# Designing a minibinder for a Streptomyces EthD domain-containing protein

How can a small protein grip a surface where acidic side chains lie beside aromatic rings? Carboxylates are costly to bury without polar partners, while rings generally prefer nonpolar company. A largely helical site on an EthD domain-containing protein from Streptomyces poses this problem for a 75-residue minibinder.

Target sequence: MEGTLASYLLAVYTRPKPGSEAEYHRWYDDFHLDEVLQVPDFVTAQRFALIGSEGSQFLGDGSHLAVFSITSDDIGATMTAFQHARKSMATPTCLDIDSVTLSWWRPVGRRAVRSPSADTDAG

Starting binder sequence: GSIRIKVTLEDGSEMIFDDKDVMNIELRKDGSIARAVVINPKKNASLKVYDDEAVLFRIIDGKFRKYPAKYELLN

Backbone model:
């Protein structure tokens, strides 16, 4: 929704070229997360390694996932800024470029949390 | 003032980072850098400072490399 501030995610599935795992992780942790986080409206990043999957369909050939949180009042503009910035990003040889899959996610439904105990005042 | 950081590599080459390149920075009371992450994607370069050590990361010919670096805060 344009004009309303909301939280979104960019999920990026990748894998290193075989034999280049150490360089891939150093590049991602020490350089790539930061260059993506410079894009306007990008707020946080967390990387994950795949430990299991179920079902007959899986998103891409990646073995690792980077999740970027985004706070934006115009997600279309944010996505455009990311694509523009991406044109300037170098692709190191340690990255298996053919593995790269990106997906953008908008919130639906409520943001549920596990509630702490109620106040002693029973408010 | 604005933050400008000059990096000198062991081969004597130099690189300048400015305010737009700063992702985060923590200064000591004397104005020296305690911690910093500075990145300019157009230069394919990032400077990281922790305590008194600085490392420059670069992508050159498709390879991600790190270099020991010296830095200087400019006016």
């Amino acid at each position: 929704m344009e004009g309303t501030l909301a939280s979104y995610l960019l999920a990026v599935y990748t894998r290193p070229k075989p034999g280049s795992e150490a360089e891939y992780h150093r590049w991602y942790d020490d350089f790539h997360l930061d260059e993506v986080l410079q894009v306007p409206d990008f707020v946080t990043a967390q990387r994950f390694a795949l430990i299991g999957s179920e079902g007959s369909q899986f998103l891409g050939d990646g073995s690792h996932l980077a999740v970027f949180s985004i706070t934006s009042d115009d997600i279309g503009a944010t996505m455009t800024a990311f694509q523009h910035a991406r044109k300037s990003m170098a692709t190191p040889t340690c990255l298996d470029i053919d593995s790269v899959t990106l997906s953008w996610w908008r919130p639906v439904g409520r943001r549920a949390v596990r509630s702490p105990s109620a106040d002693t005042d029973a408010g | 003032g604005s933050i400008r950081i000059k990096v000198t590599l062991e081969d004597g080459s130099e690189m300048i980072f400015d305010d737009k390149d700063v992702m985060n920075i923590e200064l000591r009371k004397d104005g020296s850098i305690a911690r910093a992450v500075v990145i300019n994607p157009k230069k394919n370069a990032s400077l990281k400072v922790y305590d008194d050590e600085a490392v420059l990361f670069r992508i050159i010919d498709g390879k991600f490399r790190k270099y020991p670096a010296k830095y200087e805060l400019l006016n």

Every structure and outcome described here is computed rather than measured. Each trial makes changes to the binder and is compared with the parent, the best design up to that point.

Trial 1. What happens with alanine in place of Pro41 and tyrosine in place of Phe64? The loop proline rests against target Glu35 and Gln38, while the phenylalanine, on strand 7, meets target Glu23, Arg26, Trp27, Asp30 and Phe31. Result: The pair is predicted to be very damaging, and no reliable complex emerges. The added hydroxyl or a looser loop could be responsible.

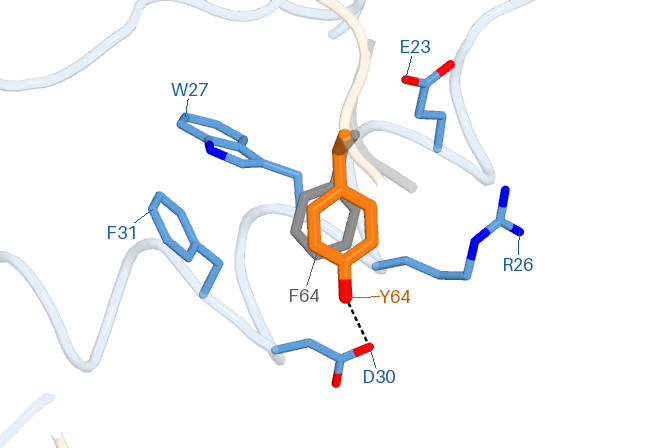
Tyrosine (orange) in place of Phe64 (gray), with target residues (blue) including Arg26, Trp27 and Phe31. These views use one predicted model apiece and draw its polar contacts as dashes; the text goes by what most predictions agree on, which may be fewer bonds.

Trial 2. What about leucine in place of Pro41, aspartate in place of Asn44 and leucine in place of Ile59? Pro41 touches target Glu35 and Gln38, Asn44 grazes target Phe31, Ser88 and Ala90, and Ile59, on strand 6, lies against Phe31 and Ala90. Result: The calculation strongly disfavors the set and cannot place the binder with confidence. Extra negative charge may suit this acidic site poorly.

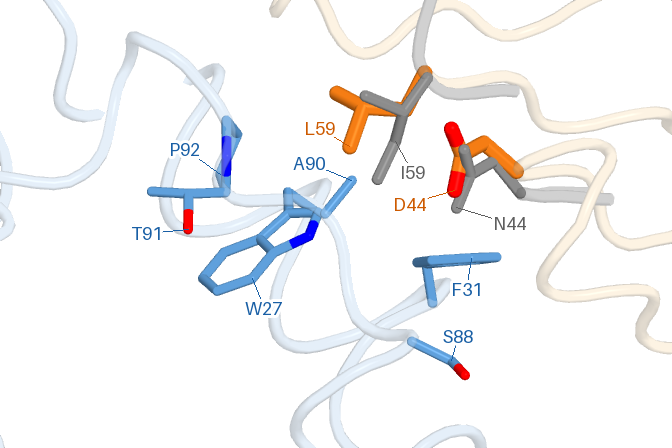
Leucine in place of Ile59 and aspartate in place of Asn44, near target Phe31, Ser88 and Ala90.

Trial 3. How does the binder fare with leucine in place of Ile39 and lysine in place of Phe57? Ile39, on strand 4, spans target Phe31, Asp34, Glu35 and Gln38, and Phe57, on strand 6, covers target Asp30. Result: This is predicted to be highly damaging. Lysine beside an aspartate seems sensible, but no dependable structure shows which change is at fault.

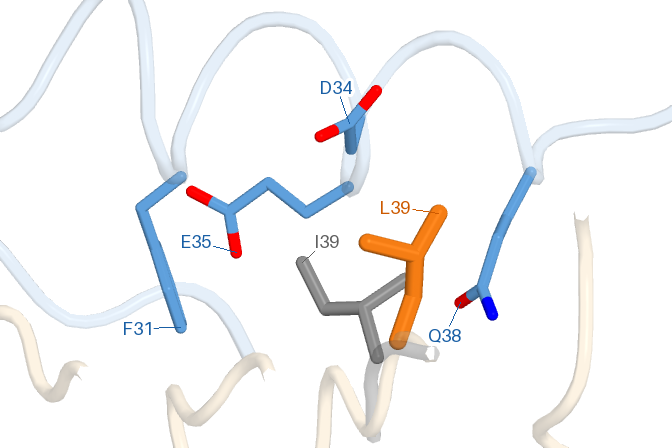
Leucine in place of Ile39, overlaid on the parent's pose beside target Phe31, Asp34, Glu35 and Gln38.

Trial 4. What follows from tyrosine in place of Ile39 and lysine in place of Pro41? Both original residues contact target Glu35 and Gln38. Result: The variant is heavily disfavored by the calculation, and its placement is uncertain. Two larger side chains may crowd the same stretch of helix.

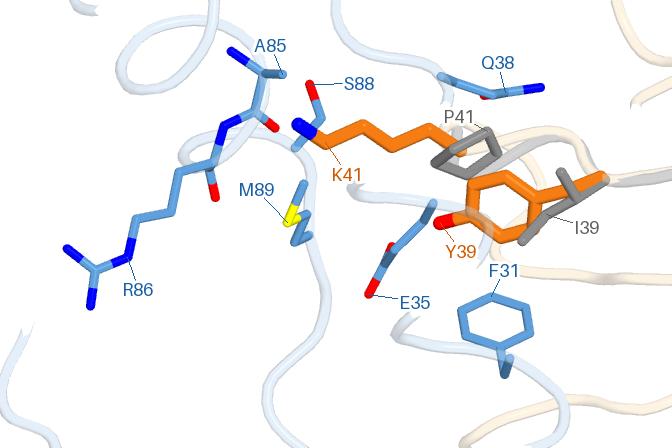
Tyrosine in place of Ile39 and lysine in place of Pro41, overlaid on the parent's pose near target Phe31, Glu35 and Gln38.

Trial 5. What about tryptophan in place of Met23 and isoleucine in place of Asn44? Met23, on strand 3, leans on target Leu37 and Gln38, while Asn44, on strand 5, skims target Phe31, Ser88 and Ala90. Result: These changes are predicted to be very damaging and give no convincing complex. Added hydrophobic bulk is apparently not enough.

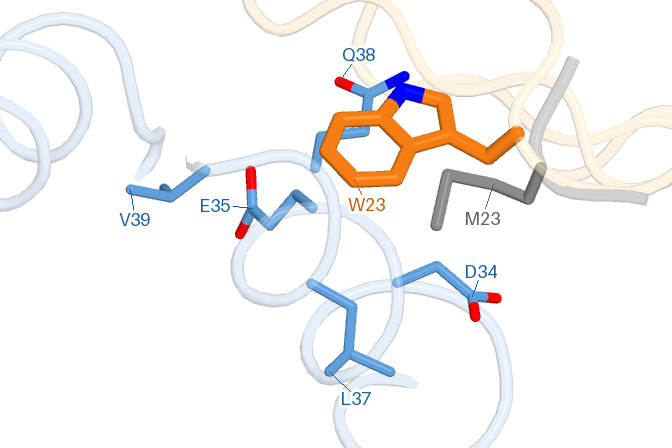
Tryptophan in place of Met23, overlaid on the parent's pose near target Leu37 and Gln38.

Trial 6. What comes of histidine in place of Phe57 and glycine in place of Phe64? Both rings touch target Asp30, and Phe64 also reaches target Trp27 and Phe31. Result: The calculation strongly disfavors the pair, leaving the binding mode unresolved. Glycine plausibly gives up a broad area of aromatic packing.

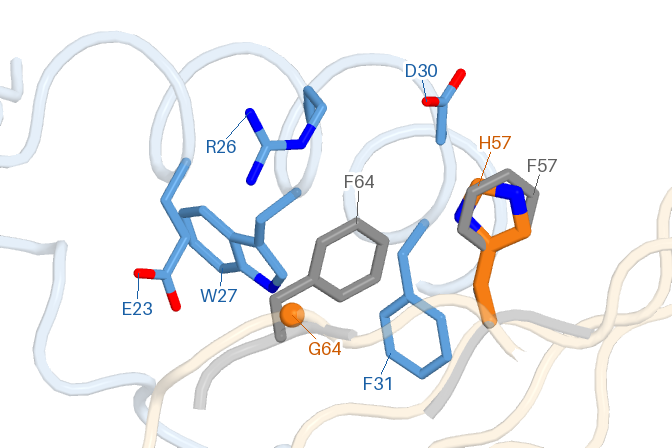
Glycine in place of Phe64 and histidine in place of Phe57, overlaid on the parent's pose near target Trp27, Asp30 and Phe31.

Trial 7. How about arginine in place of Met23, alanine in place of Val37 and isoleucine in place of Lys48? Met23 meets target Leu37 and Gln38, Val37 brushes target Asp34, and Lys48, on strand 5, forms salt bridges with target Asp30 and Asp34. Result: The set is predicted to be severely damaging, with no trustworthy pose. Losing the lysine's charge pairing is a likely contributor.

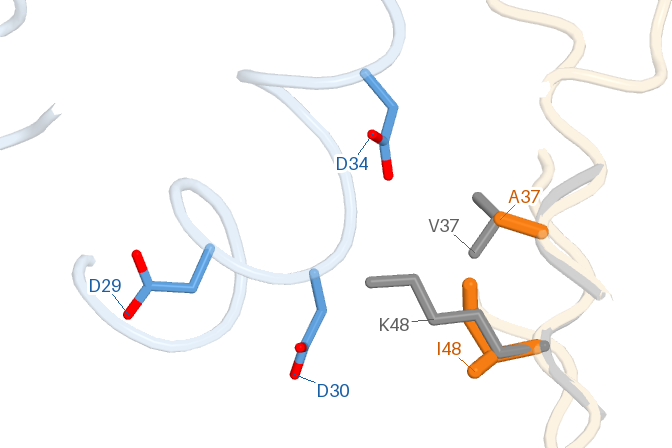
Isoleucine in place of Lys48 and alanine in place of Val37, overlaid on the parent's pose near target Asp30 and Asp34.

Trial 8. What happens with histidine in place of Phe57 and leucine in place of Gly62? Phe57 covers target Asp30, and the loop glycine hydrogen-bonds through its backbone to target Thr93. Result: The calculation heavily disfavors this variant and finds no clear docking. Glycine may permit a backbone shape that leucine resists.

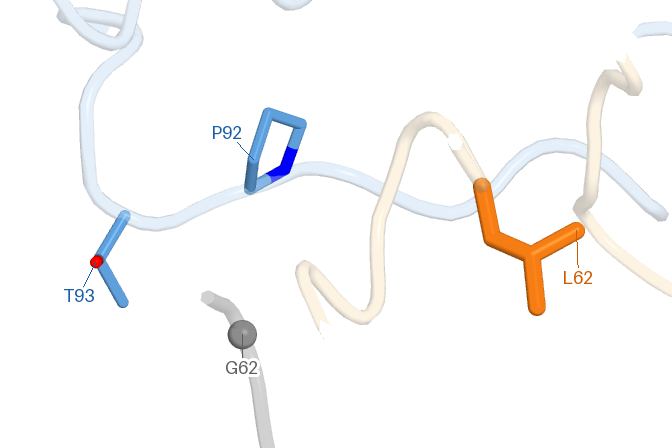
Leucine in place of Gly62, overlaid on the parent's pose beside target Pro92 and Thr93.

Trial 9. What about tryptophan in place of Phe57 and valine in place of both Ile59 and Phe64? Between them, the original residues cover a patch including target Trp27, Asp30, Phe31 and Ala90. Result: The combination is predicted to be very damaging, and the interface is undefined. The valines may be too short to reach the target's rings.

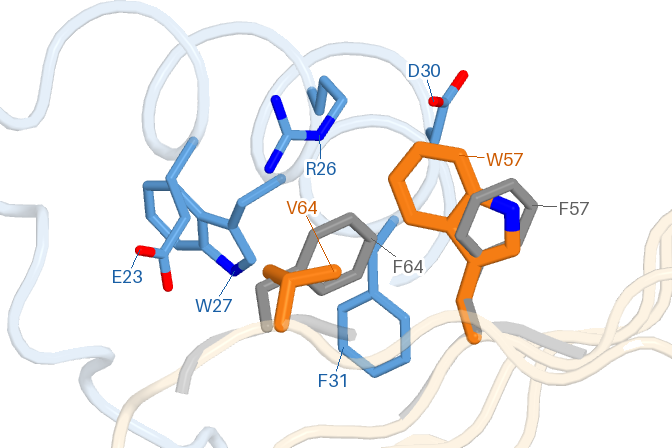
Valine in place of Phe64 and tryptophan in place of Phe57, overlaid on the parent's pose near target Trp27, Asp30 and Phe31.

Trial 10. What is the effect of valine in place of Ile59 and isoleucine in place of Phe64? Both original side chains press on target Phe31. Result: The pair is strongly disfavored by the calculation and yields no credible complex. Both positions stay nonpolar, which suggests that size and shape matter too.

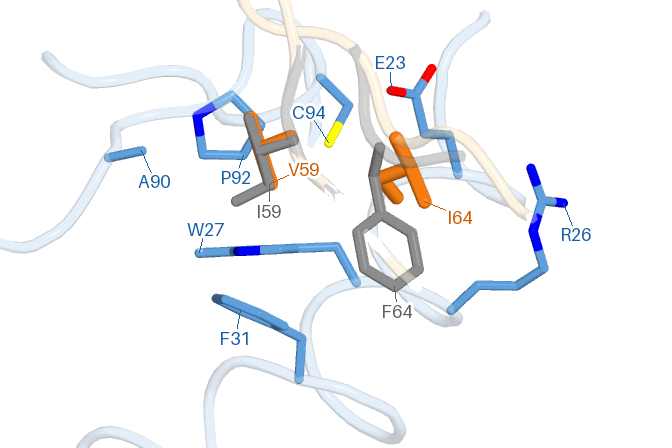
Isoleucine in place of Phe64 and valine in place of Ile59, overlaid on the parent's pose near target Trp27, Phe31 and Ala90.

Trial 11. How does the design respond to histidine in place of Ser46 and arginine in place of Phe64? Ser46, on strand 5, shares target Phe31 with Phe64. Result: This is predicted to be highly damaging, without a reliable pose. Arginine complements the site's charge but may not reproduce the ring's fit.

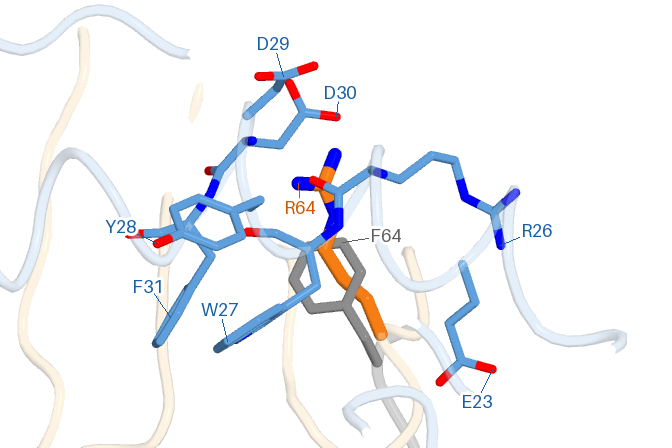
Arginine in place of Phe64, overlaid on the parent's pose near target Glu23, Arg26, Trp27 and Asp30.

Trial 12. What about tyrosine in place of Ile59 and methionine in place of Phe64? Besides target Phe31, the isoleucine touches target Ala90 and the phenylalanine target Trp27. Result: The calculation strongly disfavors the pair and leaves its contacts uncertain. The aromatic and aliphatic roles seem not to be interchangeable here.

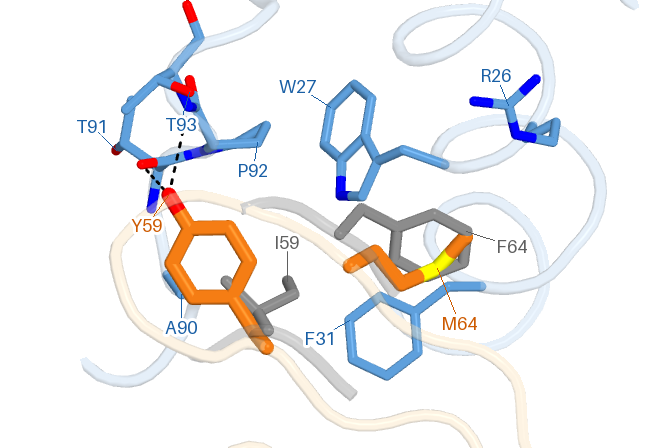
Methionine in place of Phe64 and tyrosine in place of Ile59, near target Trp27, Phe31 and Ala90.

Trial 13. What comes of threonine in place of Met23, histidine in place of Val37 and asparagine in place of Lys63? Met23 rests on target Leu37 and Gln38, Val37 grazes target Asp34, and Lys63 just reaches target Glu23 and Thr93. Result: The set is predicted to be damaging, so the starting design remains the parent. There are no dependable contacts to explain why.

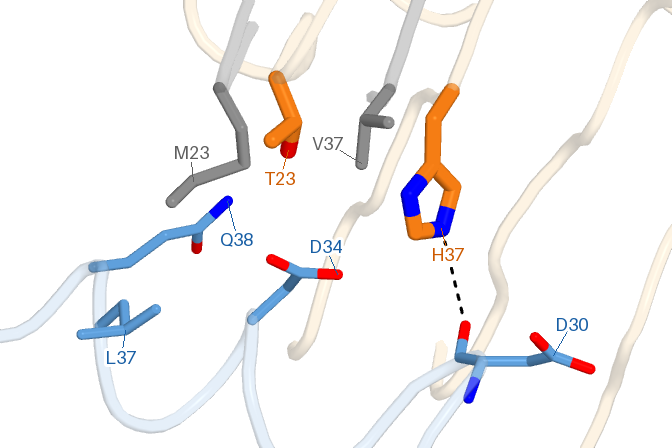
Threonine in place of Met23 and histidine in place of Val37, near target Asp34, Leu37 and Gln38.

Trial 14. What happens with leucine in place of Ala45 and methionine in place of Ser46? These strand 5 neighbors both touch target Phe31, the alanine only faintly. Result: The pair is predicted to be advantageous and is carried forward. Leu45 remains marginal, but Met46 lies across target Phe31, Asp34 and Glu35. Its long, flexible chain probably fills space that serine leaves open, although neither change is tested alone. Elsewhere, binder Val22 gains target Gln38, Val37 settles against target Asp34, and Asn44 hydrogen-bonds to the backbone of target Ala90. Binder Met23 loses its contacts, and Ile39 leaves target Phe31.

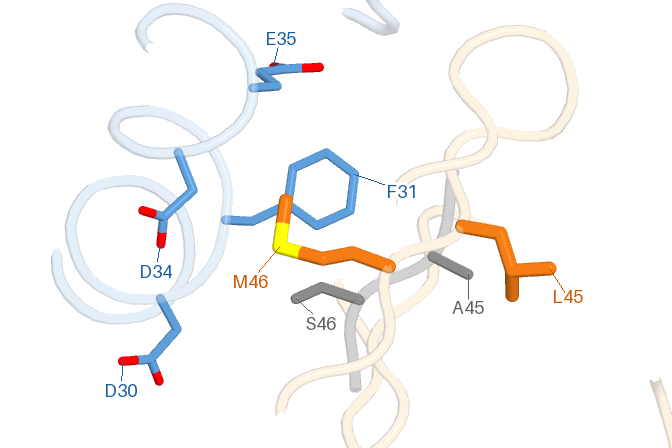
Methionine in place of Ser46 and leucine in place of Ala45, near target Phe31, Asp34 and Glu35.

Trial 15. What about histidine in place of Asn44 and asparagine in place of Phe57? In this parent, Asn44 bonds to the backbone of target Ala90, and Phe57 covers target Asp30 and Phe31. Result: The calculation favors the variant, which becomes the parent. His44 still touches Ala90 but loses that hydrogen bond. Asn57 keeps contact with Phe31 and hydrogen-bonds to the Asp30 backbone. Binder Lys63 gains a hydrogen bond to target Thr93, and binder Lys66 a salt bridge with Asp30. A small amide may leave this aspartate more open to polar partners, though its share of the gain is unknown.

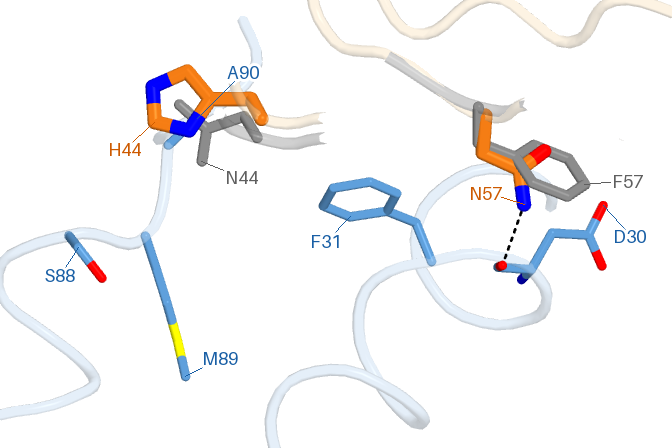
Histidine in place of Asn44 and asparagine in place of Phe57, near target Asp30, Phe31 and Ala90.

Trial 16. How does the binder fare with isoleucine in place of Val37, leucine in place of Ile39 and arginine in place of Lys63? Val37 now touches target Asp34 and Gln38, Ile39 meets target Glu35 and Gln38, and Lys63, on strand 7, bonds to target Thr93. Result: The set is predicted to be advantageous and is kept. Ile37 retains both contacts, Leu39 keeps only Glu35, and Arg63 trades Thr93 for a salt bridge with target Glu23, a plausible source of the gain. Leu39 also appears in the disfavored trial 3, so its surroundings or accompanying changes probably decide the outcome.

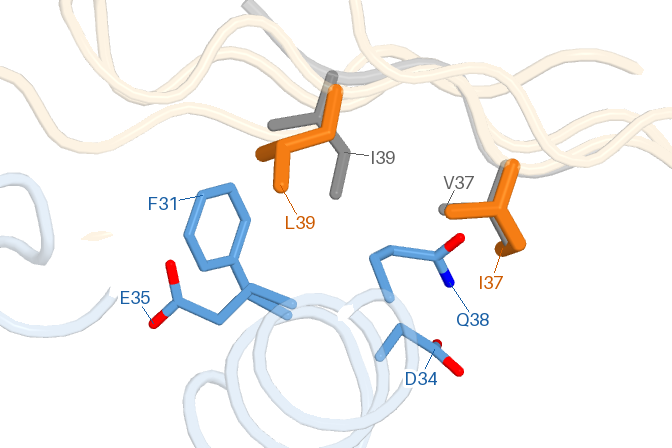
Leucine in place of Ile39 and isoleucine in place of Val37, near target Asp34, Glu35 and Gln38.

The design from trial 16 is the best overall. It carries Ile37, Leu39, His44, Leu45, Met46, Asn57 and Arg63, has a confidently predicted interface, and is strongly favored over the start by the calculation.

Final binder sequence: GSIRIKVTLEDGSEMIFDDKDVMNIELRKDGSIARAIVLNPKKHLMLKVYDDEAVLNRIIDGRFRKYPAKYELLN

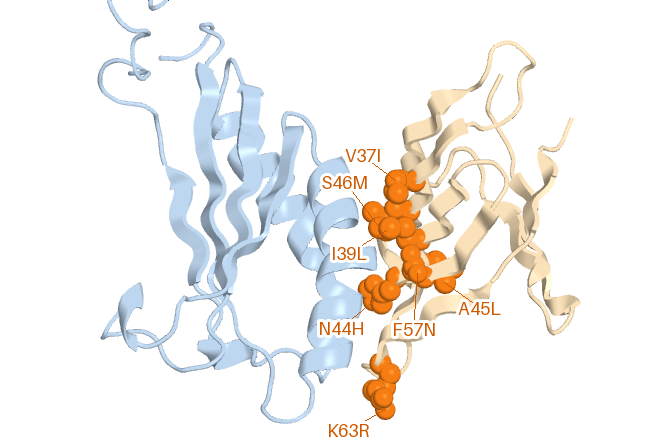
The final complex, with the target pale blue, the binder pale orange and side chains that differ from the start as orange spheres.

What does this target want from a binder? The predictions favor a nonpolar center over target Trp27 and Phe31, made of an aromatic ring at binder position 64, isoleucine at 59 and a long, flexible methionine at 46. Medium-sized aliphatic side chains at 22, 37 and 39 extend the contact along target Asp34, Glu35 and Gln38.

Around this center, the predictions favor matched polar partners. Binder Lys48, Arg63 and Lys66 pair with target Asp34, Glu23 and Asp30, respectively, while binder His44, Asn57 and Gly62 hydrogen-bond to the target backbone at Ser88, Asp30 and Thr93.

The calculation disfavors every variant that replaces binder Phe64, Ile59 or Pro41, as well as the single variants lacking Lys48 or Gly62, so these residues are best left alone. Because every trial combines changes, that advice is firmer for the combinations than for any one residue.